The target was the YhcG N-terminal domain-containing protein of Variovorax sp. PBS-H4, possibly represented here by a single domain. Its site was a mostly helical surface mixing aromatic, aliphatic and polar side chains, and the binder was a 91-residue minibinder. All structures and effects on binding came from prediction, and none was measured.

Target sequence: MATRKSPVSRKSQKPIGAQALVDDIRSLIADARLHVATTANATLTLLYWRVGQRIRTEVLGGDRAEYGEQIVVTLSRQLSAEHGSGFSDKNLRRMIQFAEVFPDEKIFAHRLCFSYEP

Starting binder sequence: MEFDFDSIPLSKKERKALKKVLKFMKKKYKSFTQKDDDTVILEKKNGEKFTISAETFEKLIKLFVSWNLSGDEANEFFVERVLNFAIMVEQ

A model of the two together, with the target as the first chain:
């Protein structure tokens, strides 16, 4: 706590009120862009979690490792053709592992579906 | 105090994977500080700070290590997305 480096630094003189306005607007733009990027990331990540959970449910119903392998290969082929390498077999397996580690869908699903506030 | 990654129970193979995971995470984060037994502070290079439960952080590290053991270049994007998501959920 006590060890703080706070170098005394001399910056160029701040312009008068016009620069403060520009800086305020820059902040508004940056905040909006961050919010959009954050929301898009959250939406895609929840999608990955839901895909993983849906595959887990299917595999548990089948009760065999071969069935899980077959499902992943089939999904990867079809989804990659439509949506690109984000749905490769390795990424689908990561989505499954993601859902295994965080199985509480109420926390993730509720927050993403209704959380749009900055 | 800095978060002690050696406190996470990992095998020798997992320790090697952890080095790669940390190298990637440190592209965006300059520090991971254990605030107390239950809370870790993540500080981005731009100065932004976020909190996450120590339990969730340990689970994330183990997950990312497991993914890295599978080994491929796509791992970086998935790690970043899931880490950002978990931080957002816990804010």
């Amino acid at each position: 706590m006590a060890t703080r480096k706070s170098p005394v630094s001399r910056k160029s003189q701040k312009p008068i009120g016009a620069q403060a306005l520009v800086d305020d607007i820059r902040s508004l733009i940056a905040d909006a862009r961050l919010h959009v990027a954050t929301t898009a990331n959250a939406t895609l990540t929840l999608l990955y979690w839901r895909v993983g959970q849906r595959i887990r449910t299917e595999v548990l119903g089948g009760d065999r490792a071969e069935y899980g392998e077959q499902i992943v290969v089939t999904l990867s082929r079809q989804l990659s053709a439509e949506h690109g390498s984000g749905f490769s077999d390795k990424n689908l397996r990561r989505m499954i592992q993601f859902a295994e580690v965080f199985p509480d869908e109420k926390i993730f699903a509720h927050r993403l579906c209704f959380s749009y506030e900055p | 105090m800095e978060f002690d990654f050696d406190s996470i129970p990992l095998s020798k193979k997992e320790r090697k994977a952890l080095k790669k995971v940390l190298k990637f995470m440190k592209k965006k984060y300059k520090s991971f500080t254990q605030k107390d037994d239950d809370t870790v502070i993540l500080e981005k290079k731009n100065g932004e700070k976020f909190t996450i439960s120590a339990e969730t952080f340990e689970k994330l590290i183990k997950l990312f290590v497991s993914w890295n053991l599978s080994g491929d270049e796509a791992n970086e994007f998935f790690v970043e997305r899931v880490l950002n998501f978990a931080i957002m959920v816990e804010q």

Each candidate was made from, and compared with, the best design so far, called the baseline.

The first candidate combined Lys59→Phe, Ser66→Trp and Phe85→Trp. In binder helix 2, Lys59 had rested on target Val101 and Phe102, and Ser66 had grazed target Gln97. In helix 3, Phe85 had lain against target Ala42, Thr45, Phe98, Phe108 and Leu112. Predicted binding favored the baseline by a wide margin. No reliable pose emerged. Three larger rings may have crowded the interface, but their effects could not be separated.

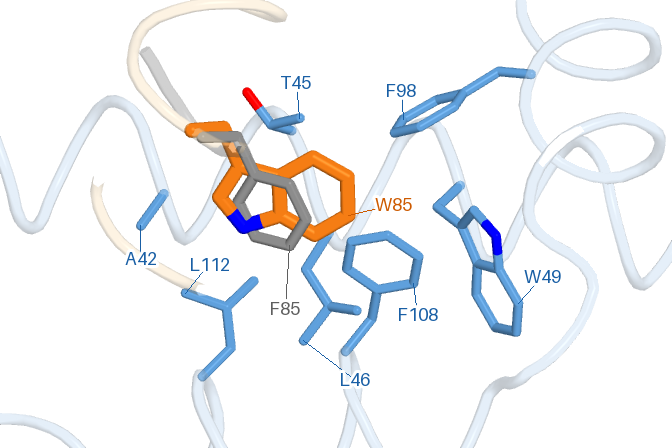
Binder Phe85→Trp laid onto the baseline pose near target Thr45, Phe98 and Phe108, with the old side chain gray, the new one orange and target residues blue. These views use one predicted model apiece and draw its polar contacts as dashes; the text counts only contacts that most of the models share.

Met88→Glu replaced a helix 3 residue that touched target Ala42. Predicted affinity stayed about the same, and the baseline was kept. Glu88 formed a salt bridge with target Arg111, and binder Phe85 reached target Leu46. The charge pair perhaps only compensated for the lost nonpolar contact.

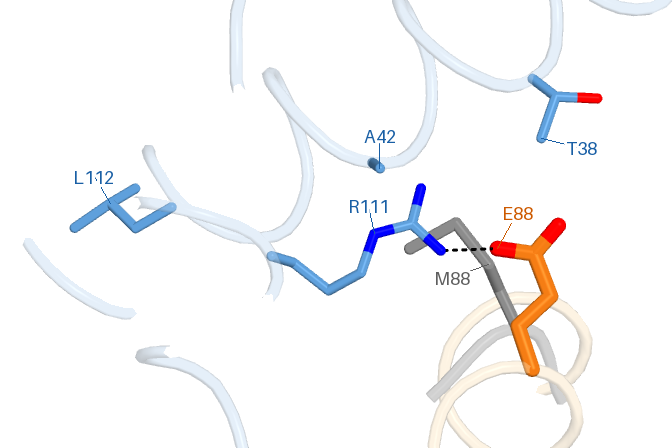
Binder Met88→Glu near target Ala42 and Arg111.

Lys59→Glu, Leu63→Glu and Phe85→Lys came next. Binder Leu63 had lain against target Gln97, Phe98 and Val101, while the other two occupied the neighboring nonpolar surface. With these substitutions, the target was expected to be held far more weakly. The binder could not be placed with confidence, plausibly because burying charges against hydrophobic residues is costly.

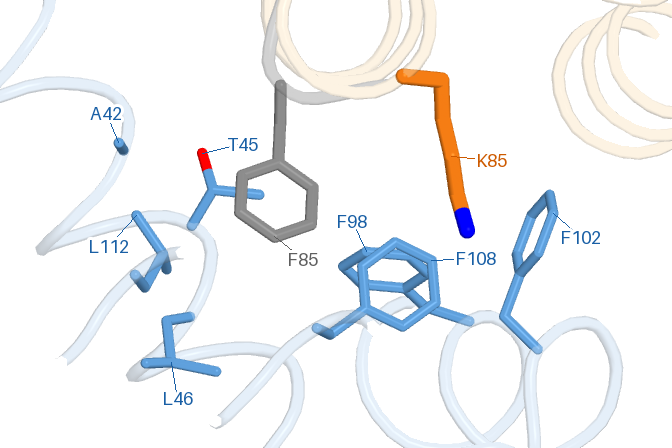
Binder Phe85→Lys laid onto the baseline pose near target Phe98, Phe102 and Phe108.

Phe78→Trp enlarged a helix 3 ring that contacted target Tyr48 and Arg94. The binder showed approximate parity with the baseline in predicted affinity, and the substitution was set aside. Trp78 touched target Tyr48, Asn91 and Met95. Binder Ala86 gained target Phe102, while binder Leu63 lost target Phe98, suggesting an even exchange of packing.

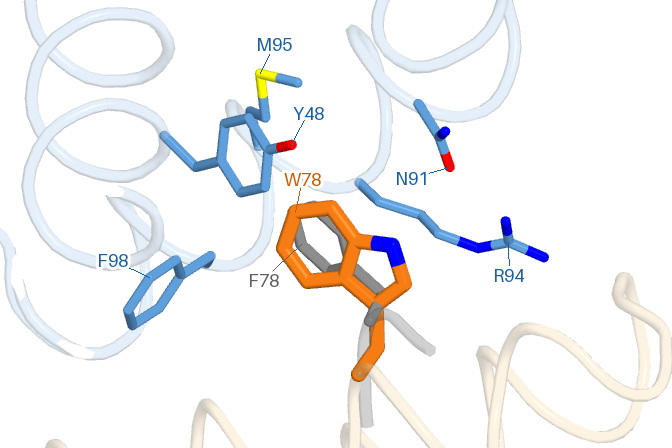
Binder Phe78→Trp near target Tyr48, Asn91 and Met95.

Glu48→Tyr was paired with Asp72→Tyr. Binder Glu48, in strand 3, had no lasting target contact, whereas loop residue Asp72 touched target Lys90 and formed a salt bridge with target Arg94. This sequence was modelled as binding more loosely and gave no dependable pose. Removing an acid beside two basic residues was a possible cause.

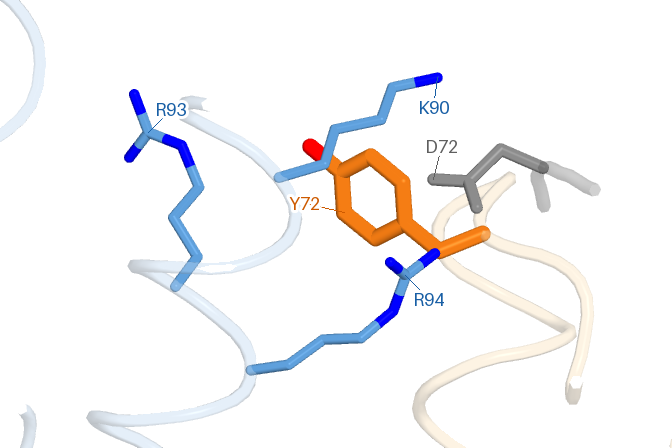
Binder Asp72→Tyr laid onto the baseline pose near target Lys90, Arg93 and Arg94.

Leu63→Phe and Phe78→Tyr altered the binder residues facing target Gln97, Phe98 and Val101, and target Tyr48 and Arg94, respectively. Predicted affinity sank far below the baseline, and the pose was uncertain. Since position 78 had accepted tryptophan, bulk at position 63 was suspect, although the tyrosine hydroxyl could also have been responsible.

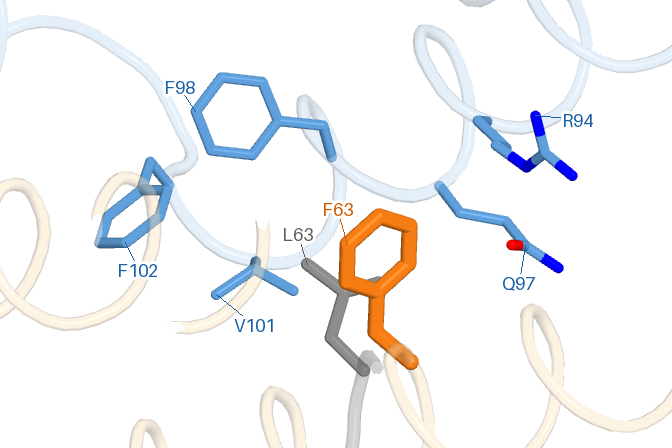
Binder Leu63→Phe near target Gln97, Phe98 and Val101.

Ser70→Glu accompanied Arg81→Gly. Binder Ser70, in a loop, had no steady partner, while Arg81 in helix 3 packed against and hydrogen-bonded to target Asn41. The predicted advantage went strongly to this candidate, which became the baseline. The pose shifted, and Glu70 made a backbone hydrogen bond with target Lys90 and a salt bridge with target Arg94. Gly81 only brushed target Asn41 and Thr45, while binder Phe77 gained target Asn41 and Leu44. Removing the long arginine may have let the helix settle, but neither substitution was tested alone.

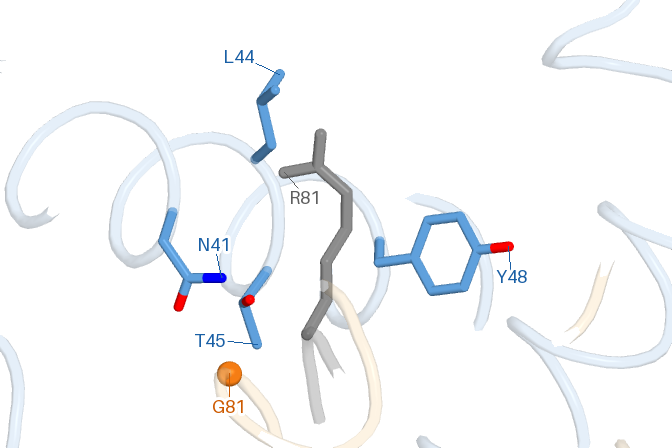
Binder Arg81→Gly near target Asn41, Leu44 and Thr45.

Ala86→Met lengthened a helix 3 side chain touching target Phe102. Predicted affinity was essentially unchanged, so alanine stayed. Met86 additionally reached target Phe108, but binder Glu70 lost its salt bridge and binder Phe77 lost target Asn41. The gains and losses apparently cancelled.

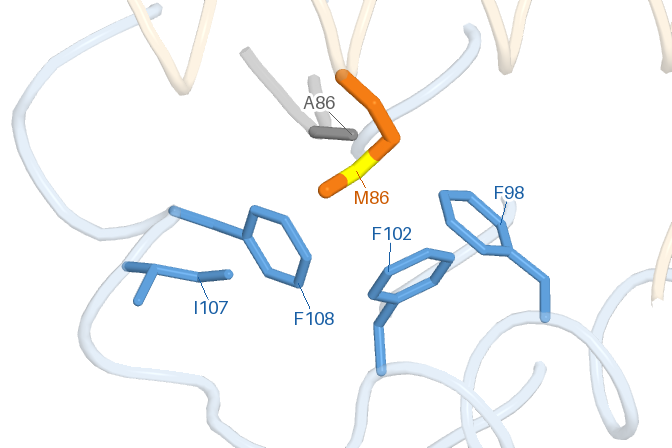
Binder Ala86→Met near target Phe102 and Phe108.

Leu63→Gln and Trp67→Phe both lay in helix 2. Binder Leu63 had touched target Gln97, and Trp67 had packed on target Arg94 and hydrogen-bonded to both residues. The target was predicted to be held more weakly. Gln63 bonded to the backbone of target Gln97, while Phe67 contacted target Arg93, Arg94 and Gln97 without hydrogen bonds. Losing the indole donor or the nonpolar leucine could have explained the decline.

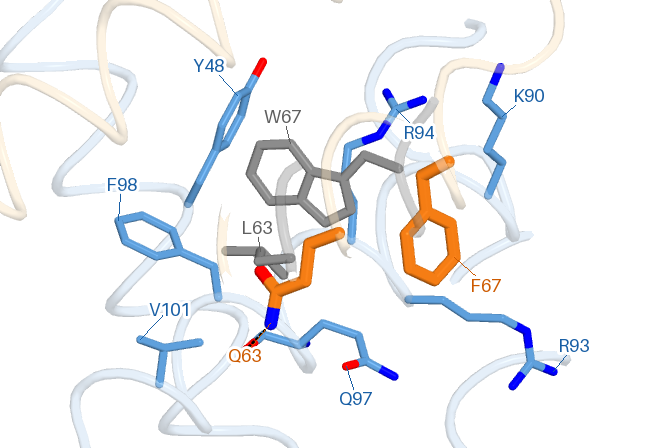
Binder Trp67→Phe and Leu63→Gln near target Arg93, Arg94 and Gln97.

Glu73→Tyr changed a helix 3 residue with no persistent target contact. The binder showed a gain in predicted affinity, and Tyr73 was carried forward. The tyrosine merely grazed target Arg94. Binder Trp67 traded its hydrogen bond to target Gln97 for one to the backbone of target Arg94, binder Phe85 gained target Ile107, and the binder's Glu70 salt bridge disappeared. The benefit seemed indirect and was not clearly explained by the contacts.

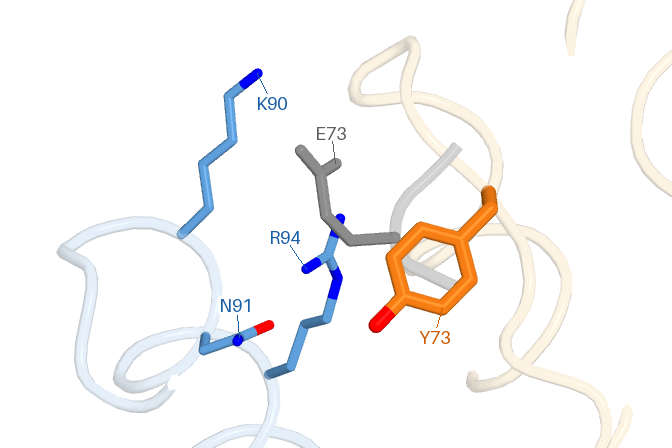
Binder Glu73→Tyr near target Lys90, Asn91 and Arg94.

Glu70→Tyr, Gly81→Ala and Phe85→Leu were introduced together. Binder Glu70 had touched target Lys90, Gly81 had skimmed target Asn41 and Thr45, and Phe85 had nestled among target Thr45, Trp49, Phe98, Phe102 and Ile107. The sequence was computed to bind far more loosely, with no trustworthy pose. Leucine may have underfilled the pocket or alanine obstructed the close approach, and a role for Tyr70 could not be excluded.

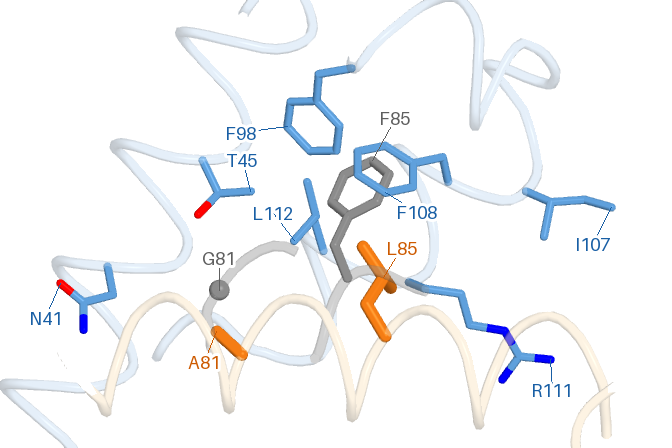
Binder Phe85→Leu and Gly81→Ala near target Asn41, Thr45, Phe98 and Ile107.

Ser66→Lys replaced a helix 2 residue that by then hydrogen-bonded to target Gln97. Predicted affinity fell below the baseline. Lys66 scarcely reached that glutamine, and binder Trp67 switched back to it from the backbone of target Arg94. Binder Leu63 and Phe78 also lost some packing. A short polar side chain probably suited this spot better than a long cation.

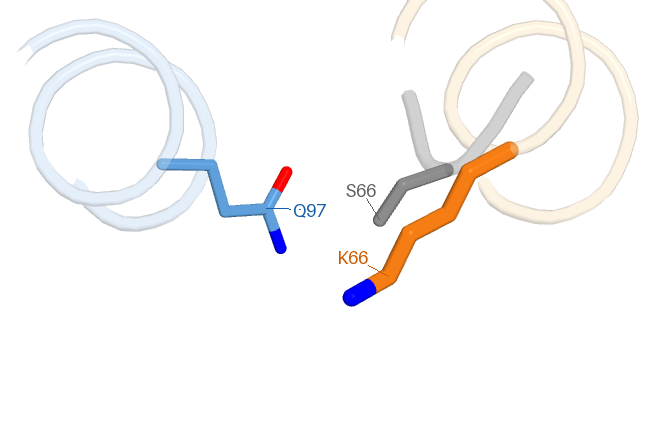
Binder Ser66→Lys beside target Gln97.

Phe78→Trp returned with Glu80→Asp. Binder Phe78 now lay against target Leu44, Thr45 and Tyr48, while Glu80, also in helix 3, only brushed target Asn41. Predicted binding was roughly tied, and the baseline stood. Both new residues kept their predecessors' contacts, and binder Trp67 regained its bond to target Gln97. These conservative changes appeared to leave the fit largely intact.

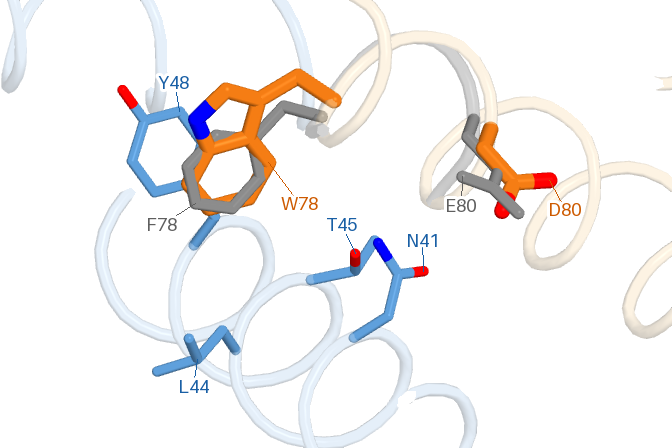
Binder Phe78→Trp and Glu80→Asp near target Asn41, Leu44, Thr45 and Tyr48.

Phe77→Arg was combined with Glu80→Ala. Binder Phe77 had packed on target Asn41 and Leu44, with a backbone hydrogen bond to the asparagine, which Glu80 grazed. Predicted affinity dropped sharply. Arg77 kept the bond but lost the packing, Ala80 remained marginal, and binder Leu63 and Phe78 lost contacts. Arginine may have suited this uncharged patch poorly, though removing the acid could also have mattered.

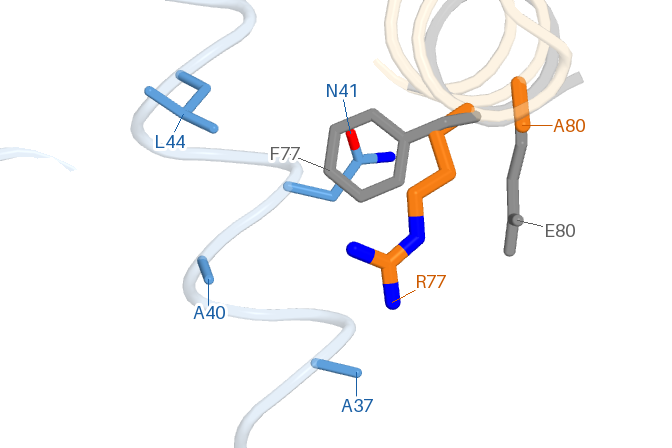
Binder Phe77→Arg and Glu80→Ala near target Asn41 and Leu44.

Glu80→Met and Val82→Ile changed helix 3 residues that grazed target Asn41 and packed on target Phe98, respectively. The target was expected to be held much more weakly. Both positions kept their partners, but binder Leu63 lost target Phe98 and binder Phe78 lost target Thr45. Isoleucine may have wedged the surfaces apart, or the acid at position 80 may have been useful. The contacts did not account for so large a decline.

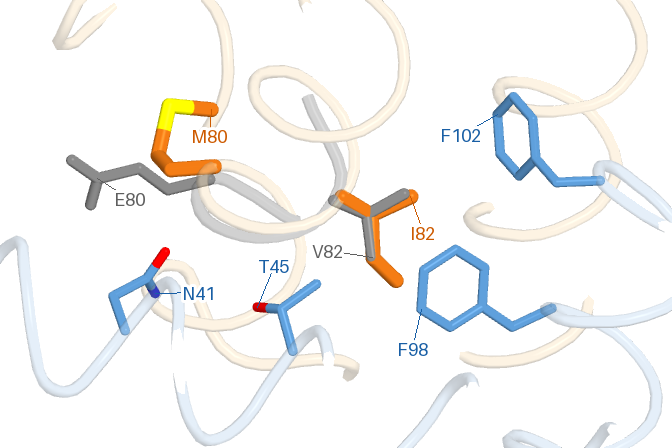
Binder Val82→Ile and Glu80→Met near target Asn41, Thr45 and Phe98.

Gly71→Asp, Phe77→Leu and Phe78→Trp formed another candidate. Binder Gly71 sat in a loop without steady target contact, Phe77 met target Asn41 and Leu44, and Phe78 met target Leu44, Thr45 and Tyr48. Predicted affinity improved, and all three entered the baseline. Asp71 found no stable partner, and Leu77 retained target Asn41. Trp78 packed against target Tyr48, Asn91, Arg94 and Met95 and hydrogen-bonded to Asn91, while binder Asn75 bonded to target Arg94. Because tryptophan had twice given ties, the gain probably depended on its companions, with the smaller leucine perhaps letting the indole reposition.

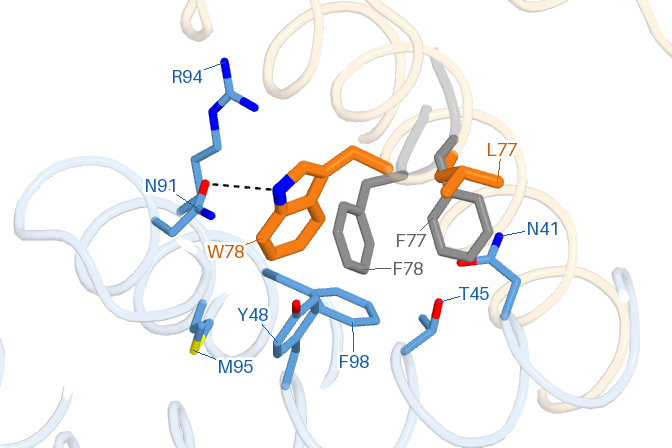
Binder Phe78→Trp and Phe77→Leu near target Asn41, Tyr48, Asn91, Arg94 and Met95.

Leu77→Tyr placed a ring where binder leucine had packed on target Asn41 and bonded to it through the backbone. The sequence was predicted to bind more loosely and was not retained. Tyr77 kept those contacts and added target Leu44, but binder Trp78 lost its hydrogen bond to target Asn91, and binder Trp67 its backbone bond to target Arg94. The bulkier residue may have disturbed the seating of both tryptophans.

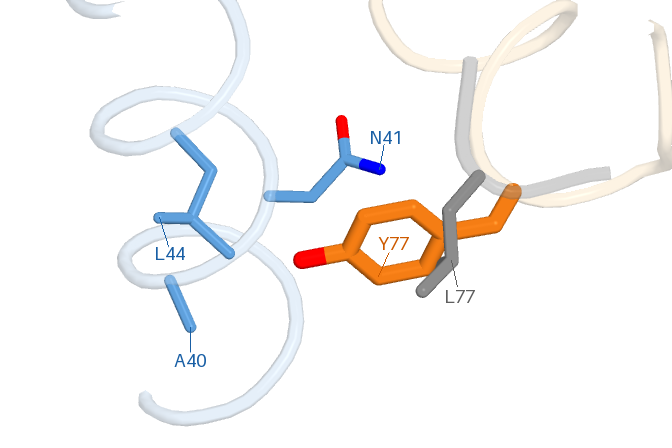
Binder Leu77→Tyr near target Ala40, Asn41 and Leu44.

The best design overall carried Ser70→Glu, Gly71→Asp, Glu73→Tyr, Phe77→Leu, Phe78→Trp and Arg81→Gly. It had a confidently modelled interface and was predicted to bind far better than the starting binder.

Final binder sequence: MEFDFDSIPLSKKERKALKKVLKFMKKKYKSFTQKDDDTVILEKKNGEKFTISAETFEKLIKLFVSWNLEDDYANELWVEGVLNFAIMVEQ

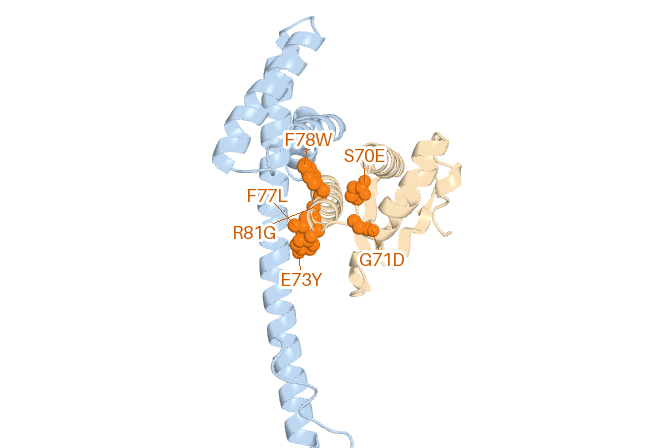
The final complex, with the target pale blue, the binder pale orange and side chains differing from the start as orange spheres.

Taken together, the predictions favored a nonpolar core flanked by hydrogen bonds. Binder Phe85 sat among target Thr45, Trp49, Phe98, Phe102 and Ile107, supported by binder Leu60, Leu63, Val82, Ala86 and Val89. Binder Trp67 and Trp78 supplied both aromatic surface and hydrogen bonds around target Asn91, Arg94 and Gln97, and binder Glu90 paired with target Lys106. Near target Asn41, the preferred combination was glycine at binder position 81 and leucine at 77, alongside Trp78. Tyrosine was favored over glutamate at position 73, and serine over lysine at 66.

Every candidate that replaced binder Phe85 or Leu63, or removed the acid at position 72 or 80, fared worse, although each carried other substitutions too. The predictions thus argued against adding charge or much bulk to the core and against tyrosine at position 77 beside Trp78. An extra salt bridge or nonpolar contact did not by itself ensure a predicted gain.